Side-chain changes in a nanobody against an FeS cluster biogenesis protein

The target was an FeS cluster biogenesis domain-containing protein from Gammaproteobacteria.

Target sequence: MITISPRAAEQIRFSAKQSNAENMSLRIAAKVAIDESIEYGLGFDEEKEGDLKFTIEGINILIAPSSAEHLHGAHLDFVELEPGNANFIFQNPNDPNYKPPKEDDEQE

Starting nanobody, numbered sequentially along the chain: QVQLQESGGGLVQPGGSLRLSCAASGFTIGGNKMYWVRQAPEKGLEWVSTINPGYGDTYYKDSVKGRFTVSRDNAKNTLYLQMNSLKPEDAAQYYCAALLPVGIFPVNYRGQGTQVTVSS

Here is the predicted structure of the unmutated complex.
Amino acid sequence: MITISPRAAEQIRFSAKQSNAENMSLRIAAKVAIDESIEYGLGFDEEKEGDLKFTIEGINILIAPSSAEHLHGAHLDFVELEPGNANFIFQNPNDPNYKPPKEDDEQE
Amino acid sequence: QVQLQESGGGLVQPGGSLRLSCAASGFTIGGNKMYWVRQAPEKGLEWVSTINPGYGDTYYKDSVKGRFTVSRDNAKNTLYLQMNSLKPEDAAQYYCAALLPVGIFPVNYRGQGTQVTVSS
């Protein structure tokens, strides 16, 4: 199951309001690229037939079946790597190029 | 697709120098915002330096300004951090990061990091 941090959820809600998408859900997509890495998609969308649906941190999430296996155990966080500029980050163990952190902790 | 691989860390004496490298693939470093961030034991991630896309304006955390230089080689698709006059407080795991578009949102990507240790 994918997870979303409270900070990421807050930003998603803010972005939905700014985009007049409060009645839409967050679509998270993932596919395997030619080099076997994960290609992500992230945006607001309407539910489609066959979508897996989740509510996580108060955010309605849509995942197409073809994306689901590539997002299992993934974490979406919202972090300030540069001062004044917070942005999303995916931590996804299904990405073969992702190097699992020993002490990588973007929370707090 | 997107990969970031840091190297060049090691053990150095106070006042010494190291050059970190970050080999990138799946995107062009010259077209995207790149950062160096670091994490010391039991501390959070700390921003160190940024190089912007295009013209390549550079920015530094105040405590490293004048000692560290970020640069890139677009032909090798590699980002560098030259670290001079190293202090014990610079010891950390150093991460290369990139800000890339994912759908309508910018998303940070980060490598596994390389360890910098300063002997005292």

All structures and binding effects here were computed, so experiments might show something different.

The first round made the change T50->Q in the binder's CDR2, where threonine had rested against and hydrogen bonded to target E82. With this change, the complex was predicted to form less readily than with the starting design, which remained the baseline. Glutamine kept both interactions, so the contacts did not explain the drop, though a longer side chain may have fitted less comfortably.

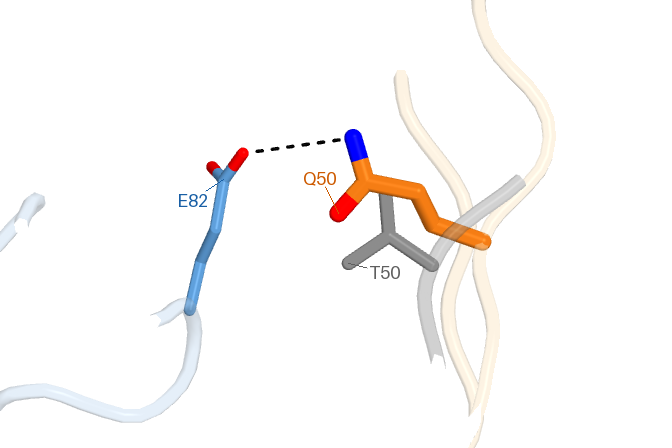
T50->Q beside target E82, with the old side chain gray, the new one orange and the target residue blue. Each close-up shows one of several predicted models, with close polar atoms joined by dashes; the discussion ignores those that don't recur across predictions.

Round two paired V102->N with N108->I in CDR3. The valine had touched target Y40, G41 and L42, while the asparagine had touched target L81 and I89 and shared a backbone hydrogen bond with F88. Here the pair lowered predicted binding. Binder I108 kept those contacts and added target N87, but binder N102 traded its packing for a hydrogen bond to the target's Y40 backbone. Lost nonpolar contact was a plausible cost, although neither change was tested alone.

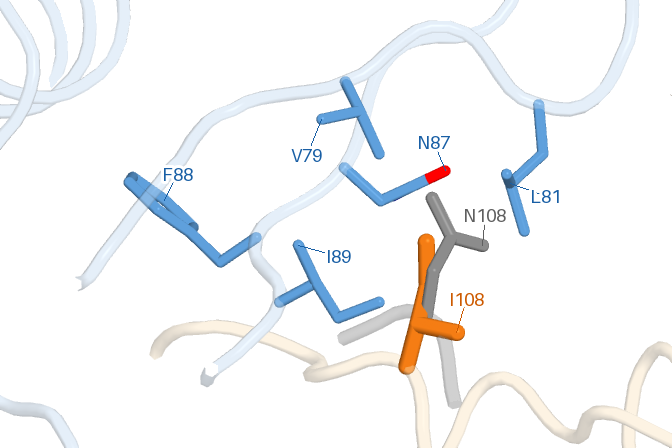
N108->I among target V79, L81, N87, F88 and I89.

Round three tried V102->H, replacing the same valine over target Y40 to L42. The variant was expected to bind far more weakly than the baseline. It had no reliable placement on the target, suggesting that a larger, polar ring suited this patch poorly.

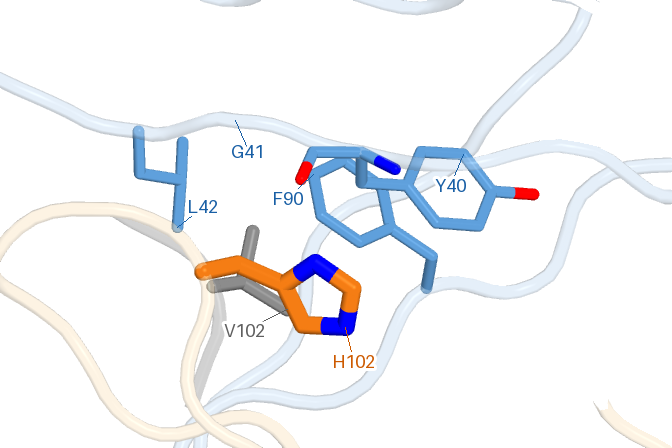
V102->H with target Y40, G41, L42 and F90.

Round four made G103->V at a CDR3 glycine that had only grazed target L42. The predicted effect was strongly unfavorable. The complex was left uncertain, perhaps because the loop needed glycine's small size or the backbone angles it allows.

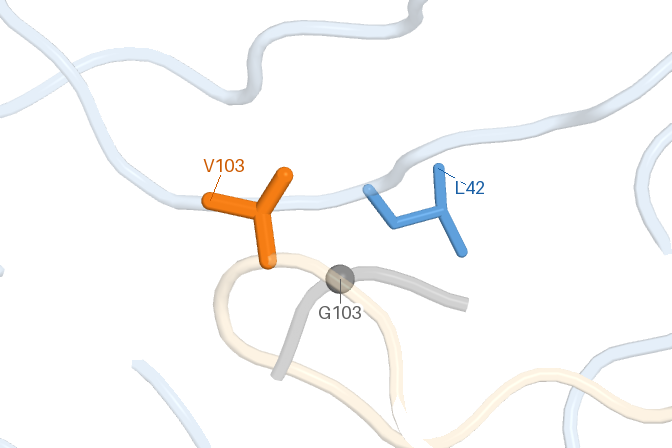
G103->V beside target L42.

Round five combined I29->V in CDR1 with L100->I in CDR3, where neither original residue had consistently touched the target. Predicted affinity rose above the baseline, and both changes were carried forward. The new residues made no steady contact either. They might have helped shape the loops, but neither could be credited separately.

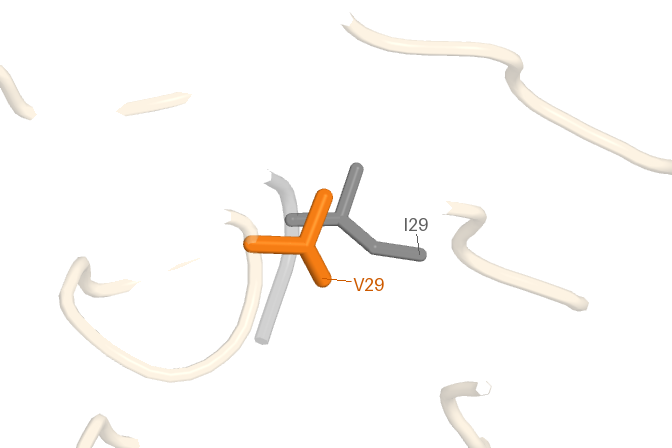
I29->V, with no target residue near enough to draw.

Round six brought V107->Q and N108->D. The valine had lain against target F88 and F90, and the asparagine against L81, I89 and the F88 backbone. Modelled binding fell far short of the baseline. No trustworthy complex emerged, possibly because an amide and a negative charge were costly to bury against this hydrophobic target strand.

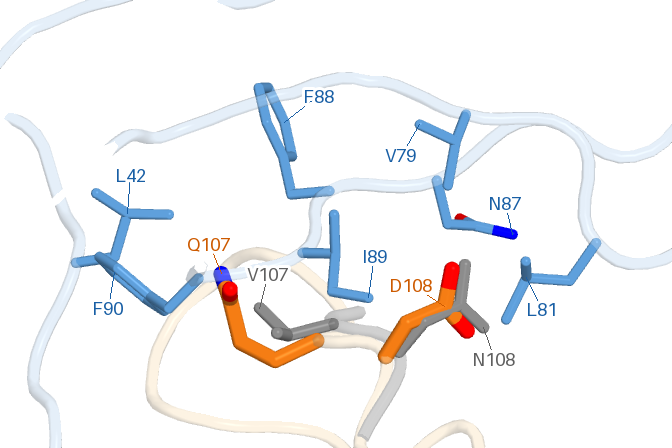
V107->Q and N108->D laid onto the earlier design's pose, near target L81, F88, I89 and F90.

Round seven tested F105->L in CDR3, where the ring had contacted target S15, L42, F44 and F88. The complex was predicted to form much less readily. Its geometry was unresolved, but leucine probably lacked the reach and flat surface to span those residues, despite being hydrophobic too.

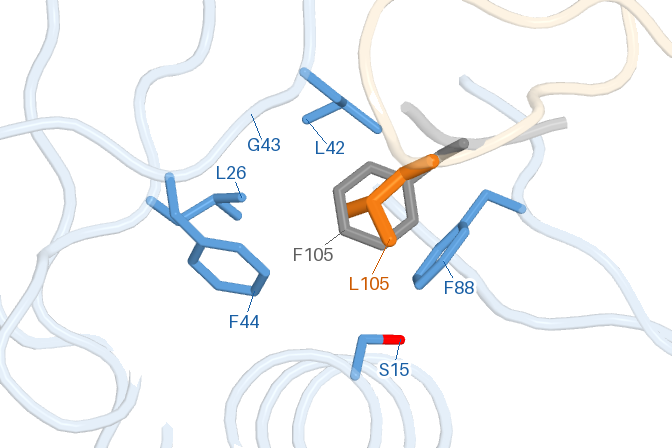
F105->L among target S15, L26, L42, F44 and F88.

Round eight joined L99->F to V102->I. The leucine had touched target N87, and the valine target Y40 and G41. Together they sharply lowered computed binding. No dependable pose was found, and either enlarged side chain could have crowded CDR3 against the target.

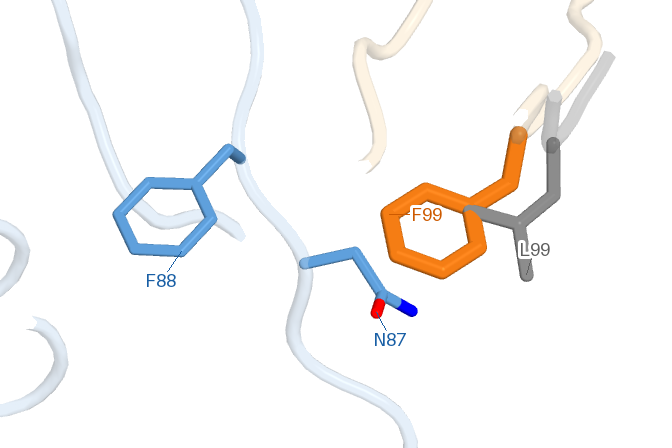
L99->F laid onto the earlier design's pose, beside target N87 and F88.

Round nine introduced V102->W and I104->H, replacing the valine on target Y40 and G41 and the isoleucine on target F44. Much weaker binding than the baseline was predicted. The binder's position became uncertain, which could have reflected tryptophan's bulk, histidine's polarity or both.

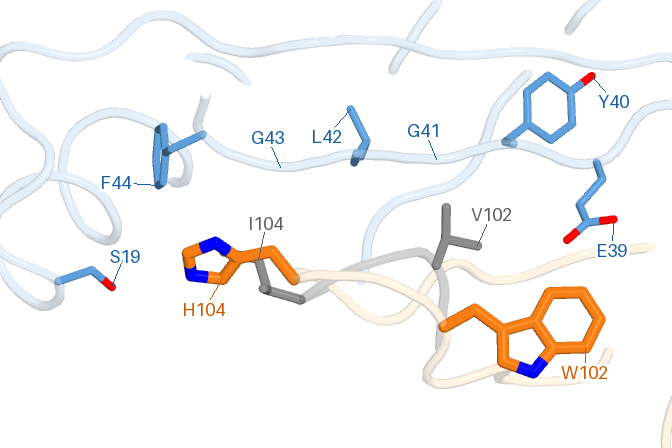
V102->W and I104->H near target S19 and the strand from E39 to F44.

Round ten made V107->A, shortening the side chain that had met target F88 and F90. This was computed to be highly unfavorable. No convincing arrangement remained, suggesting that valine's two methyl groups had supplied important packing against those rings.

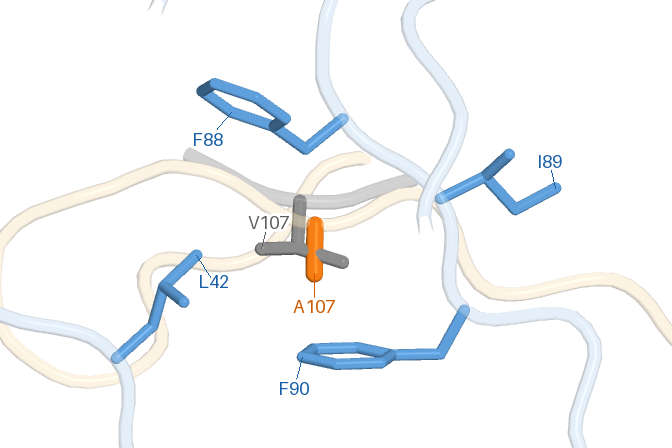
V107->A laid onto the earlier design's pose, with target L42, F88, I89 and F90.

Round eleven tried Y55->D at a CDR2 position with no lasting target contact. Modelled affinity climbed, and this variant became the baseline. Aspartate made no steady contact either. Elsewhere, binder F105 gained contact with target L26, and binder P106 eased away from target N87. Any benefit was probably indirect, and the contacts did not establish its source.

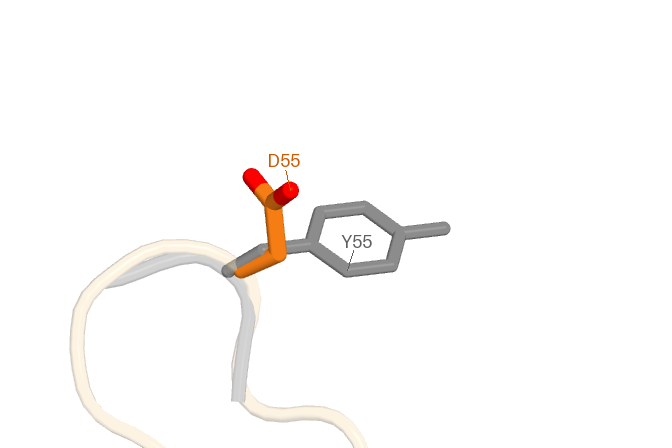
Y55->D, with no target residue close enough to show.

Round twelve made Y109->F, removing the hydroxyl from a CDR3 ring that had leaned on target Y40. The variant outperformed the baseline in predicted binding and replaced it. Phenylalanine kept the same contact, so the ring apparently sufficed, and the hydroxyl may have carried a cost for being partly shielded from water.

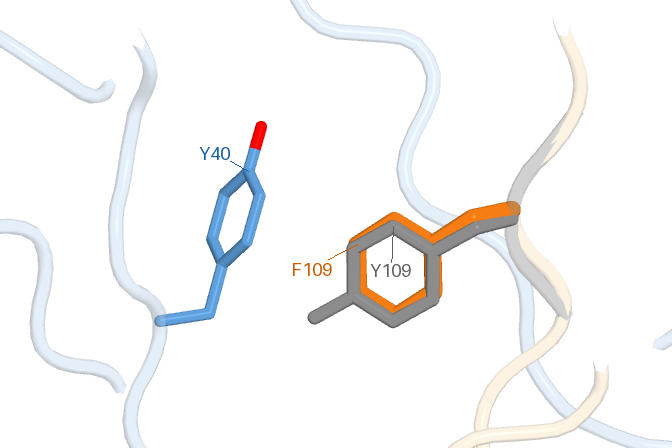
Y109->F beside target Y40.

Round thirteen coupled V102->L with G103->Q. The valine had covered target Y40, G41 and L42, and the glycine had brushed L42. The complex was expected to form far less readily. Leucine lost target G41, glutamine only skimmed target L42 and G43, and binder F105 picked up G43. Extra bulk may have disturbed the loop's seating, though the two effects could not be separated.

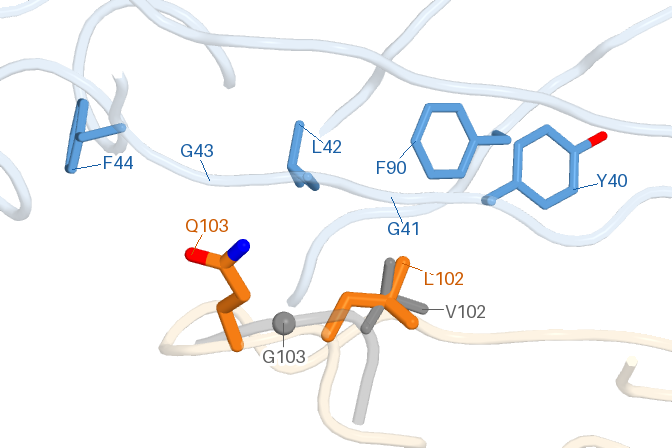
V102->L and G103->Q along target Y40 to F44, with F90.

Round fourteen tested N108->T, at the residue that had touched target L81 and I89 and bonded to the F88 backbone. Here the change reduced predicted binding. Threonine kept the backbone bond but lost both packing contacts, which a new contact between binder L45 and target L81 apparently did not offset.

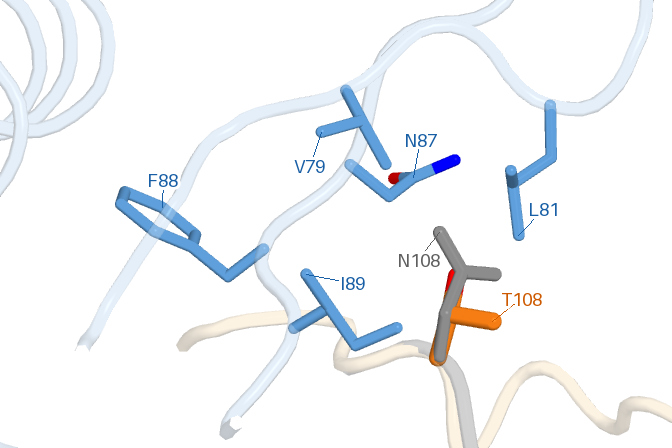
N108->T among target V79, L81, N87, F88 and I89.

Round fifteen made P106->N, where the CDR3 proline had lightly touched target N87 and F88. Binding was predicted to be on par with the baseline, so proline stayed. Asparagine formed a backbone hydrogen bond with target F88, while binder Q1 exchanged contact with target A33 for a hydrogen bond to S37. The added bonding may have been balanced by the loss of proline's rigidity.

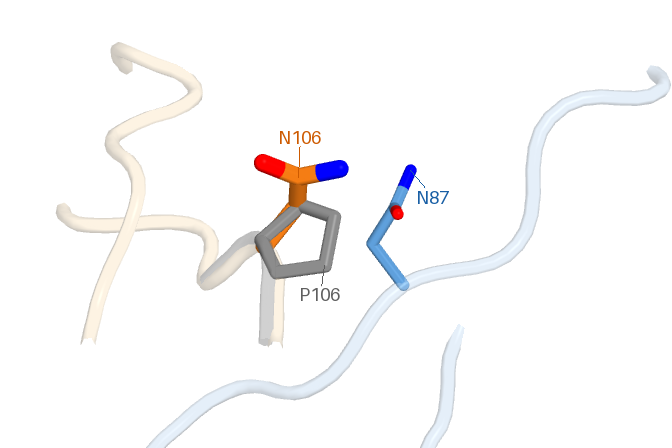
P106->N beside target N87.

Round sixteen tried T50->K at the threonine hydrogen bonded to target E82. The prediction was unfavorable. Lysine did form a salt bridge with E82, but binder K33 already supplied one, so a second long, charged side chain may have cost more than it returned.

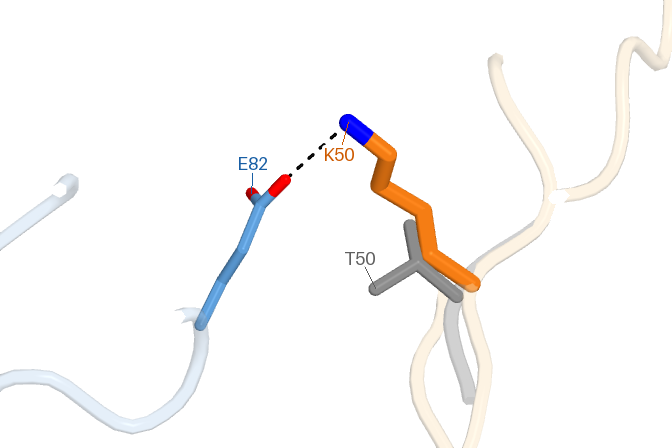
T50->K beside target E82.

Round seventeen made G103->F at the glycine bordering target L42. Computed affinity sank far below the baseline. The ring reached target G41, but binder F105 lost target L26 and binder Q3 lost its packing against target N97. As with the other replacements of this glycine, a side chain probably distorted the loop's fit.

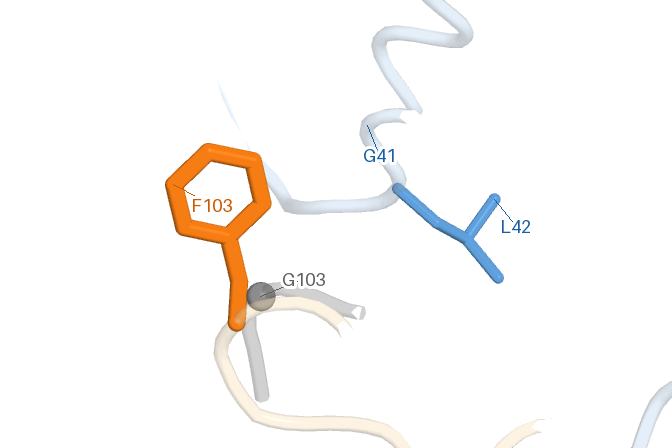
G103->F with target G41 and L42.

Round eighteen tested T50->V, putting a methyl in place of the threonine hydroxyl next to target E82. The variant underperformed the baseline in modelled binding. Valine kept the packing but lost the hydrogen bond. Together with the glutamine and lysine results, this suggested that the site preferred a side chain both short and polar.

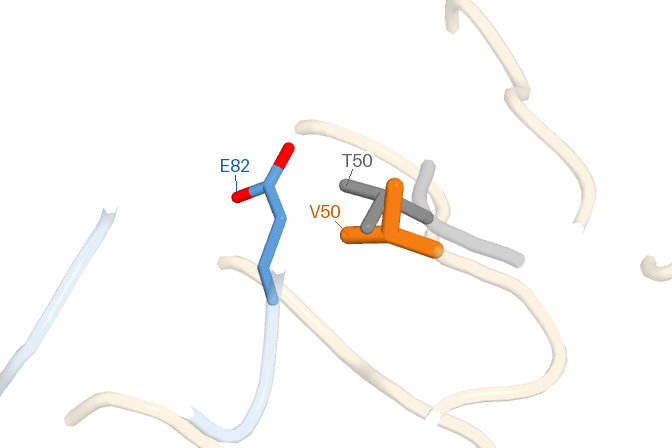
T50->V beside target E82.

The best design was the one from round twelve, carrying I29->V, Y55->D, L100->I and Y109->F, and it was predicted to bind far better than the start.

Final sequence: QVQLQESGGGLVQPGGSLRLSCAASGFTVGGNKMYWVRQAPEKGLEWVSTINPGDGDTYYKDSVKGRFTVSRDNAKNTLYLQMNSLKPEDAAQYYCAALIPVGIFPVNFRGQGTQVTVSS

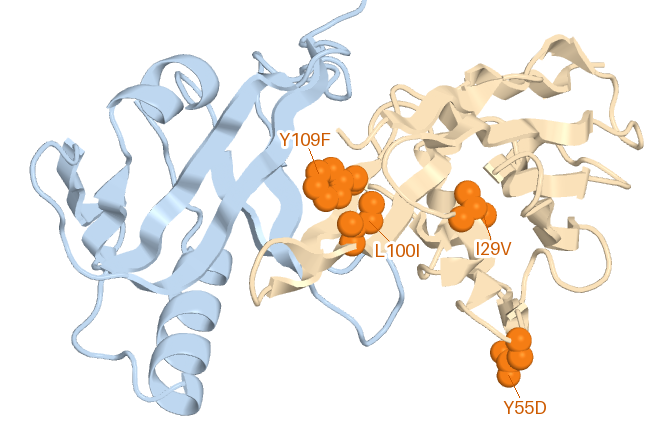
The whole final complex, with the target pale blue, the binder pale orange and the side chains that differ from the start as orange spheres.

Overall, the predictions favored a closely fitted, mostly hydrophobic CDR3 across the target strands bearing Y40 to F44 and N87 to F90. On the binder, that meant a compact valine at 102, glycine at 103, an aromatic ring at 105, valine at 107, asparagine at 108 and phenylalanine at 109. Binder L99 and I104 added packing, although neither was changed alone. Around target L81 and E82, the preferred design used binder Y35 and W47 for packing, K33 for a salt bridge and T50 for a hydrogen bond from a short side chain.

The predictions disfavored variants that added bulk at binder 102 or 103, shrank 105 or 107, put polar groups on the hydrophobic contacts, or made 50 longer or nonpolar. A new hydrogen bond or salt bridge did not guarantee improvement. The computed gains came from keeping the central packing intact, removing one hydroxyl and changing residues outside the direct contacts.